# Design review: a nanobody against a bacterial SpoVG family protein

The target was a bacterial SpoVG family protein, possibly a single domain of it, and the binder was a 115-residue nanobody.

Target sequence: MDWKVEIKKFYPFMLKMKNAILLGYADVVIDNLIEVRGIKLLKKDNGGVFILPPSVQTKEGTFSEVVKFVNLKLREKVRKTLSEYYKENYGNL

Starting nanobody: QLQLVESGGGLVQAGGSMRLSCAASRNIADYIMGWHRQAPGKQRELVAKIFRDATNYADSVKGRFTISRDNTKNTVYLQMNSLKVEDTAVYYCAAFDPHAGKEYWGQGTQVTVSS

The site lay mostly on the target's β-strands, where aromatic Y11, F13, Y25 and F63 were accompanied by charged K9, D27 and K40. Residues are numbered sequentially along each chain, not by an antibody scheme.

All structures and binding effects described here were computed, and none was measured. Each trial modified the working design, meaning the best design up to that point.

## CDR2 and CDR3 around target Y11

The first trial made R52G in CDR2. The arginine had rested against target Y11 and Y25, with a hydrogen bond to Y11 and a salt bridge to target D27. Incorporating R52G was predicted to reduce affinity, and the starting design was retained. The variant could not be placed reliably on the target. Glycine presumably gave up the side-chain contacts while making the loop more flexible.

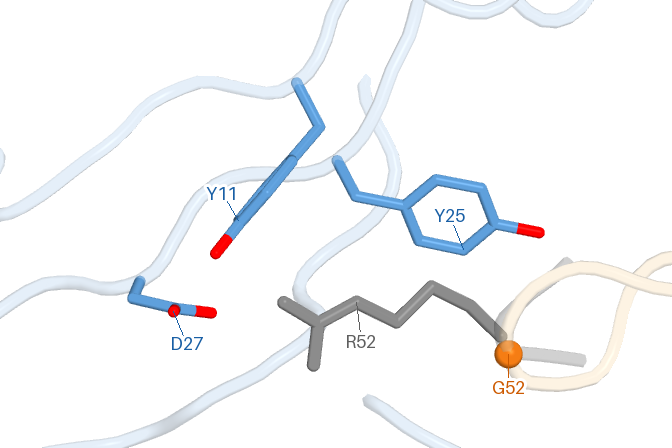
R52G overlaid on the earlier pose near target Y11, Y25 and D27, with the old side chain gray, the new residue orange and target residues blue. These views use one predicted model apiece and draw its polar contacts as dashes; the description keeps to bonds found in a majority of the models.

Next came R52F, which replaced the same arginine and its links to target Y11, Y25 and D27. It helped predicted binding and entered the working design. F52 lay against target Y11, Y25 and G38. Elsewhere, binder D30 gained salt bridges to target K9 and R37, while binder N56 lost contact with target L15. A flat, nonpolar ring probably suited the two tyrosines, and the new charge pairs may have offset the one lost.

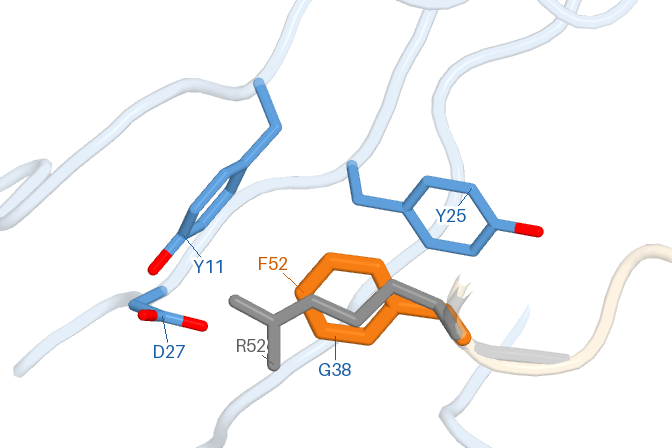
R52F beside target Y11, Y25, D27 and G38.

In CDR3, H99N replaced a histidine that had leaned on target K9 and Y11. The substitution left the nanobody a stronger predicted binder and was carried forward. N99 made a hydrogen bond to the backbone of target F10. A compact amide reaching the main chain was apparently worth more here than a ring resting on side chains.

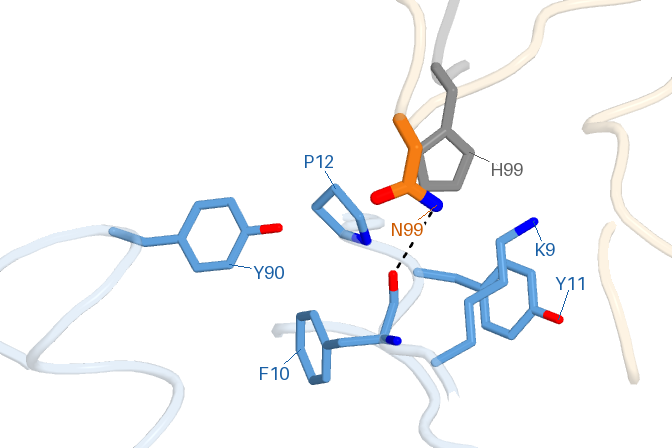
H99N with target K9, F10, Y11, P12 and Y90.

F52Y added a hydroxyl to the binder ring that now touched target Y11, Y25, R37 and G38. The thing to know about F52Y is that it greatly weakened the modelled interaction, so F52 stayed. No dependable binding geometry emerged. One possibility is that the ring tip had no room for a hydroxyl, or no hydrogen-bond partner to offer it.

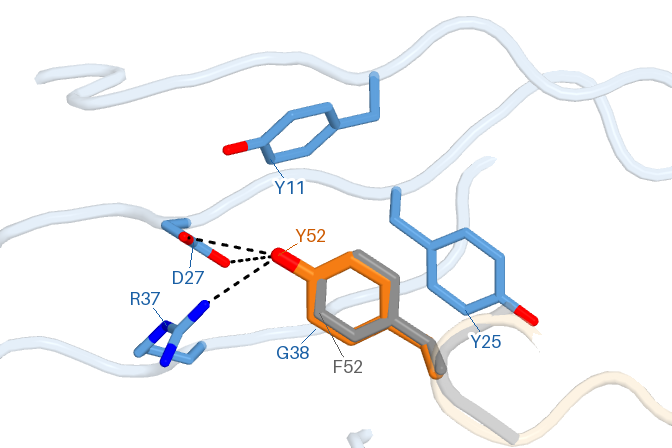
F52Y among target Y11, Y25, D27, R37 and G38.

D30A/F52M changed CDR1 and CDR2 together. Binder D30 had formed salt bridges with target K9 and R37 and had both touched and hydrogen-bonded to Y11, while F52 had covered target Y11, Y25, R37 and G38. The bottom line was much poorer predicted binding, and neither substitution was kept. A30 only grazed target Y11, M52 still reached Y11 and Y25, and binder N99 lost its bond to target F10. Losing the carboxylate, the ring or both could have been responsible.

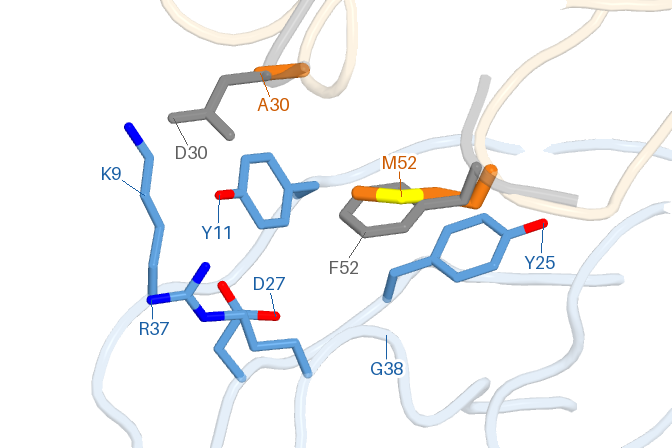
D30A/F52M with target K9, Y11, Y25, R37 and G38.

## Around target F13 and K9

F51L replaced a CDR2 phenylalanine that contacted target Y11, F13 and Y25. Incorporating it lowered the computed affinity, and F51 was retained. Leucine reached the same residues, but contacts around it shifted. Binder A54, N56 and P98 gained packing against target Y25, F13 and Y11, respectively, while binder D30, F52 and D53 lost packing against target Y11, R37 and K40. The branched side chain probably fitted this aromatic cluster less well than a ring.

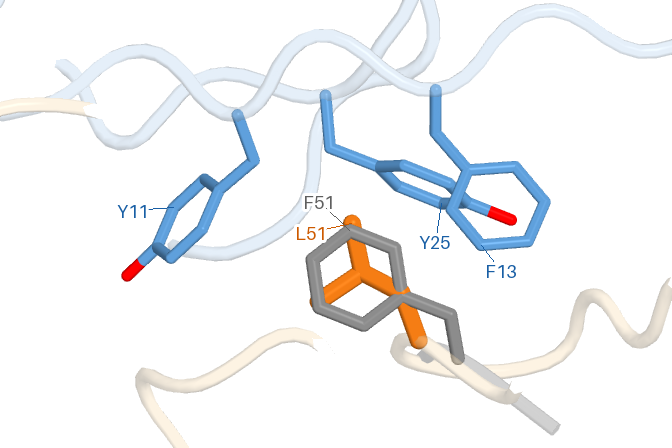
F51L against target Y11, F13 and Y25.

The following trial turned to F51R, putting a positive charge in place of the ring that met target Y11, F13 and Y25. It hurt predicted binding badly and was dropped. The model found no convincing placement for the variant. Arginine can stack on aromatic rings, but the cost of partly burying its charge likely outweighed that here.

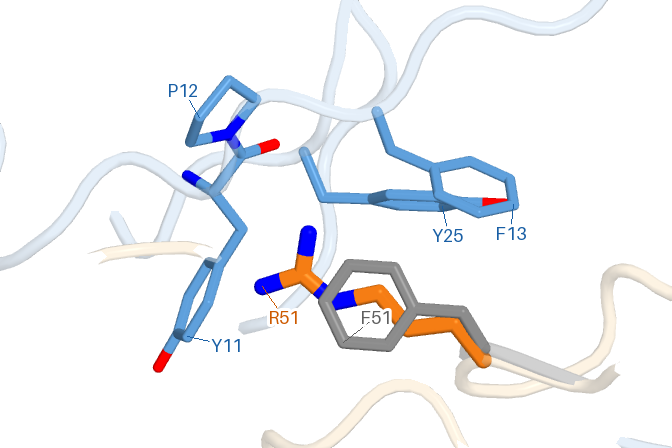
R51 of the F51R variant overlaid on the earlier pose, with target Y11, P12, F13 and Y25.

I32L exchanged a CDR1 isoleucine, which rested on target F13, for its isomer. It left the nanobody a far weaker binder in the prediction, and I32 stayed. The bound arrangement was too uncertain to supply contacts. Because the two residues are alike in size and hydrophobicity, the position of the branch probably mattered.

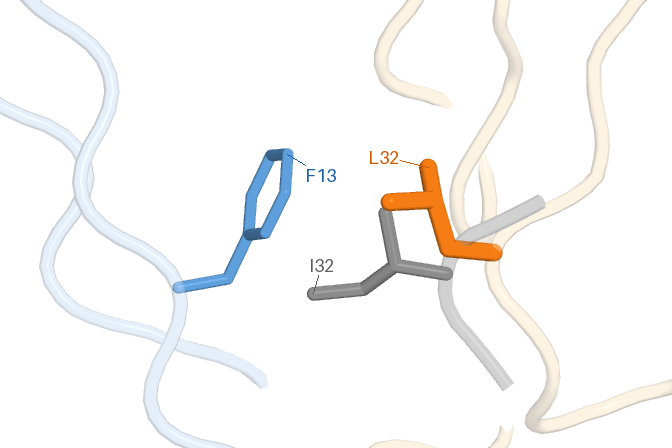
I32L beside target F13.

N99W put a large indole where the binder's asparagine had bonded to the backbone of target F10. The main finding was a sharply weakened predicted interaction, so N99 remained. W99 lay against target K9 without the backbone bond. Together with the earlier histidine, this suggested that ring packing was a poor substitute for that polar contact.

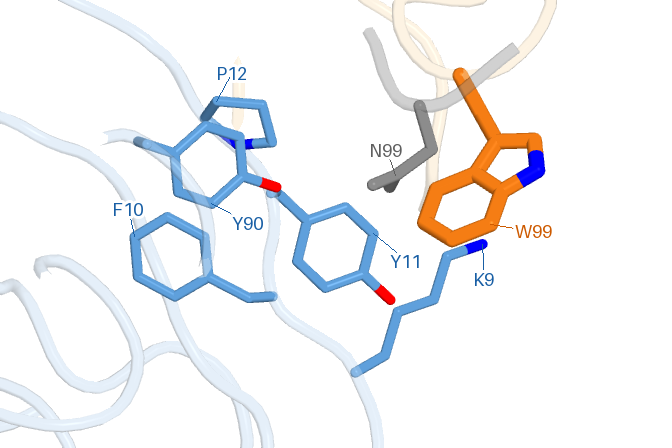
N99W with target K9, F10, Y11, P12 and Y90.

F51E introduced a negative charge at the binder position facing target Y11, F13 and Y25. The verdict was far poorer computed binding, and the working design was unchanged. As with arginine, no trustworthy complex was obtained. The losses with both charges suggested that this position needed a nonpolar side chain.

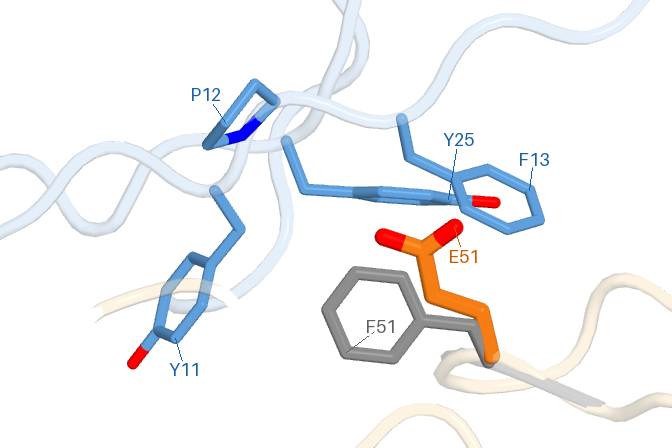
F51E overlaid on the earlier pose, with target Y11, P12, F13 and Y25.

## Around target R37

A29S/F96L paired a CDR1 substitution with one in CDR3. The backbone of binder A29 had hydrogen-bonded to target R37, whereas F96 had no consistent contact with the target. Incorporating the pair boosted predicted affinity, and both joined the working design. S29 hydrogen-bonded to target R37, L96 still made no lasting contact, and binder P98 gained packing against target Y11. The serine may have helped, or L96 may have repositioned CDR3, but the trial did not separate them.

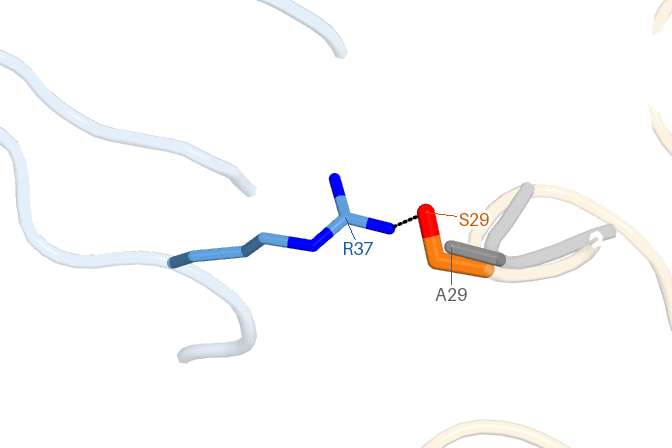
A29S beside target R37.

Attention then returns to position 52, where F52R restored the original arginine in place of the ring touching target Y11, Y25, R37 and G38. This hurt modelled binding and was not kept. R52 contacted target Y11 and Y25 and recovered the salt bridge to D27, but binder D30 lost its bridge to target K9. That mirrored R52F, suggesting that phenylalanine's advantage lay partly in how it let D30 sit.

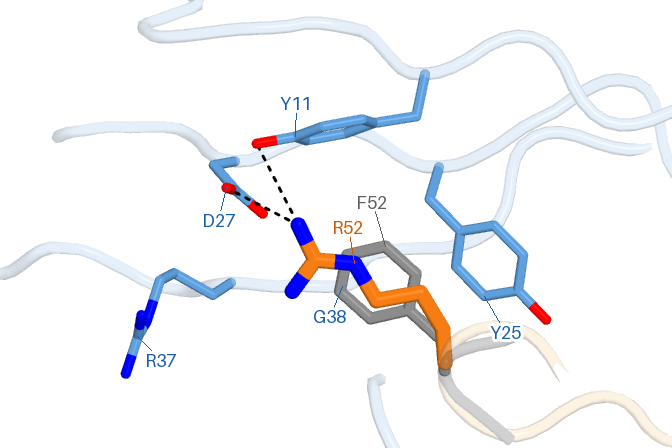
F52R among target Y11, Y25, D27, R37 and G38.

S29G removed the side chain of the binder serine that hydrogen-bonded to target R37. It left the nanobody about as good a predicted binder as before, and the working design kept S29. G29 bonded to R37 through its backbone, as alanine had. The hydroxyl therefore seemed dispensable, which hinted, without proving, that F96L had contributed to the earlier gain.

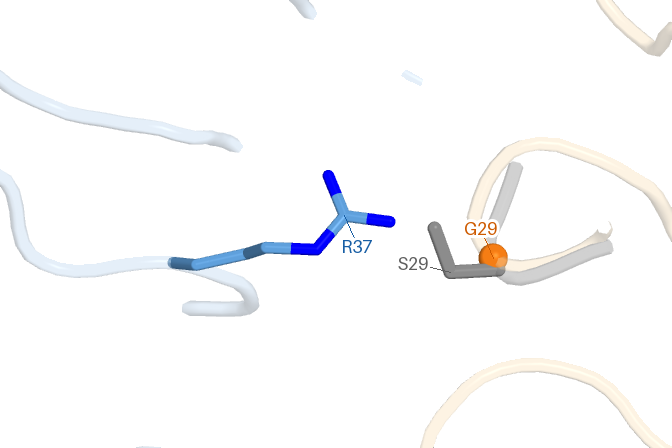
S29G beside target R37.

## From target K40 and L15 back to the CDR1 contacts

D53S/A54K altered adjacent CDR2 residues. Binder D53 had nestled against target K40, S55 and F63, forming a salt bridge to K40 and hydrogen bonds to Y25 and the S55 backbone. The backbone of A54 had also bonded to target Y25. The key result was a greatly weakened predicted interaction, and the pair was discarded. The variant had no well-defined position on the target. Removing the acid and adding a lysine near target K40 may have turned attraction into repulsion, although neither substitution was tried alone.

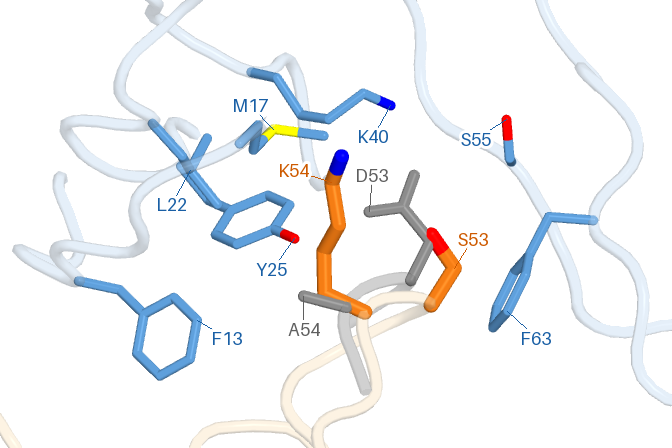
D53S/A54K overlaid on the earlier pose, with target residues including F13, Y25, K40, S55 and F63.

N56W enlarged a CDR2 asparagine that by this stage again touched target L15. The upshot was improved predicted binding, and W56 was carried forward. Tryptophan also contacted L15, so no new partner explained the gain. Its broad nonpolar face may simply have covered the leucine better than a small amide did.

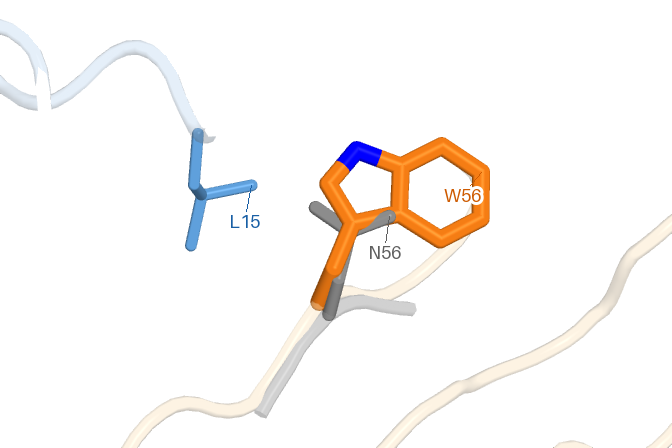
N56W against target L15.

I32L was then tried in the updated working design, where the isoleucine still rested on target F13. Incorporating it was again predicted to reduce affinity severely, and it was set aside. L32 kept contact with target F13, but binder K49 lost its own contact there, and binder P98 came away from target Y11 and P12. Isoleucine's shape thus appeared to support neighbouring contacts in CDR2 and CDR3.

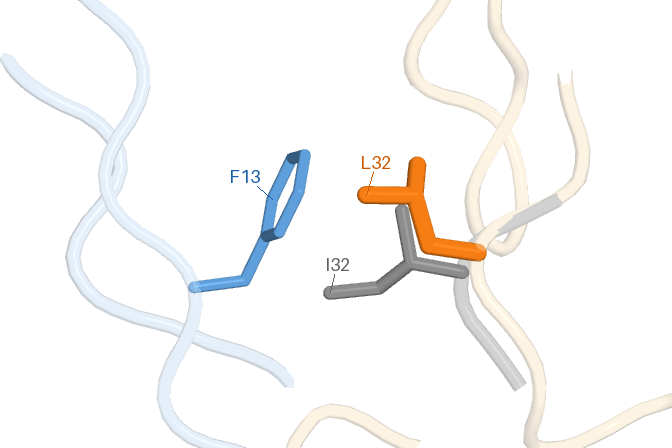
I32L with target F13.

Consider next K49M/D53L, which made two charged CDR2 residues nonpolar. Binder K49 had touched target F13, and D53 had held its network with target Y25, K40, S55 and F63. The pair hurt computed binding greatly and was not adopted. No reliable complex was modelled. Leucine could not have supplied aspartate's salt bridge or side-chain hydrogen bonds, a plausible cause, though K49M may have shared the blame.

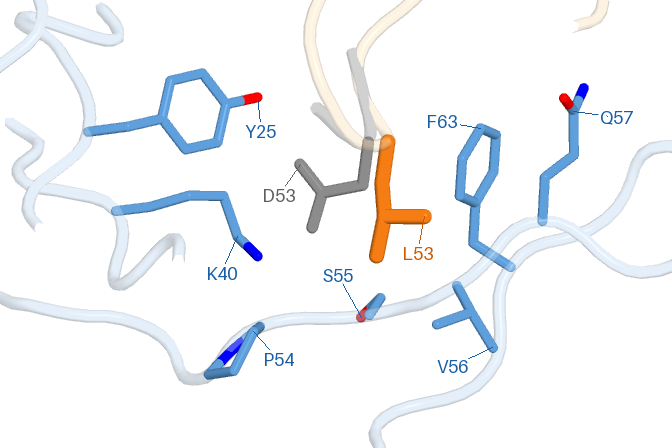
D53L overlaid on the earlier pose, with target Y25, K40, S55, Q57 and F63.

D30G removed the CDR1 side chain that paired with target K9 and lay against Y11, hydrogen-bonding to it. The substitution left a much weaker predicted binder, so D30 was retained. G30 made only glancing contact with target Y11. This single change supported a role for the carboxylate, as D30A/F52M had suggested, although glycine's flexibility may have added to the loss.

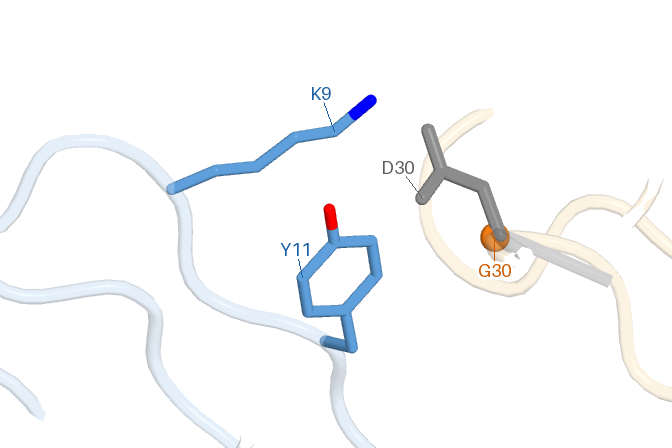
D30G with target K9 and Y11.

## The whole interface

The best design carried A29S/R52F/N56W/F96L/H99N. It was predicted to bind far better than the starting nanobody, and its interface was modelled with confidence.

Final nanobody: QLQLVESGGGLVQAGGSMRLSCAASRNISDYIMGWHRQAPGKQRELVAKIFFDATWYADSVKGRFTISRDNTKNTVYLQMNSLKVEDTAVYYCAALDPNAGKEYWGQGTQVTVSS

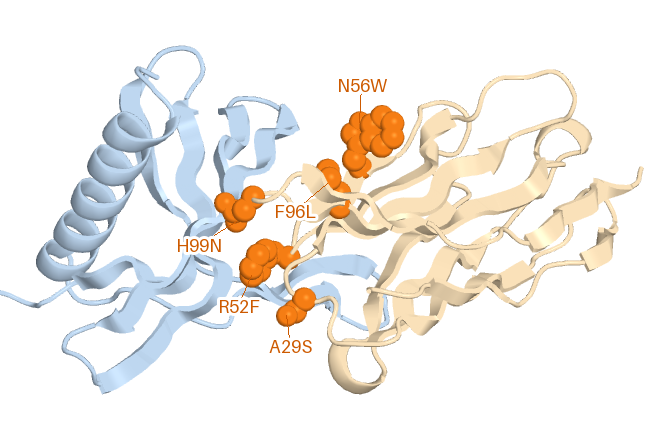
The final complex, with the target pale blue, the binder pale orange and side chains that differ from the start shown as orange spheres.

The predictions favored a closely fitted nonpolar core over target Y11, F13 and Y25, made of phenylalanines at binder positions 51 and 52 and a β-branched isoleucine at 32. They also favored tryptophan at 56 against target L15. Around that core they preferred short polar side chains: D30 for target K9 and Y11, N99 for the backbone of target F10, and D53 for target K40, Y25 and S55, although D53 was changed only in paired substitutions. Binder position 29 accepted serine or glycine, and the contribution of L96 remained unresolved.

The predictions argued against either charge or a leucine at binder position 51, glycine, arginine or tyrosine at 52, leucine at 32, rings at 99, and removal of the acids at 30 and 53. Chemical similarity was no safeguard, since both I32L and F52Y caused large losses in predicted binding.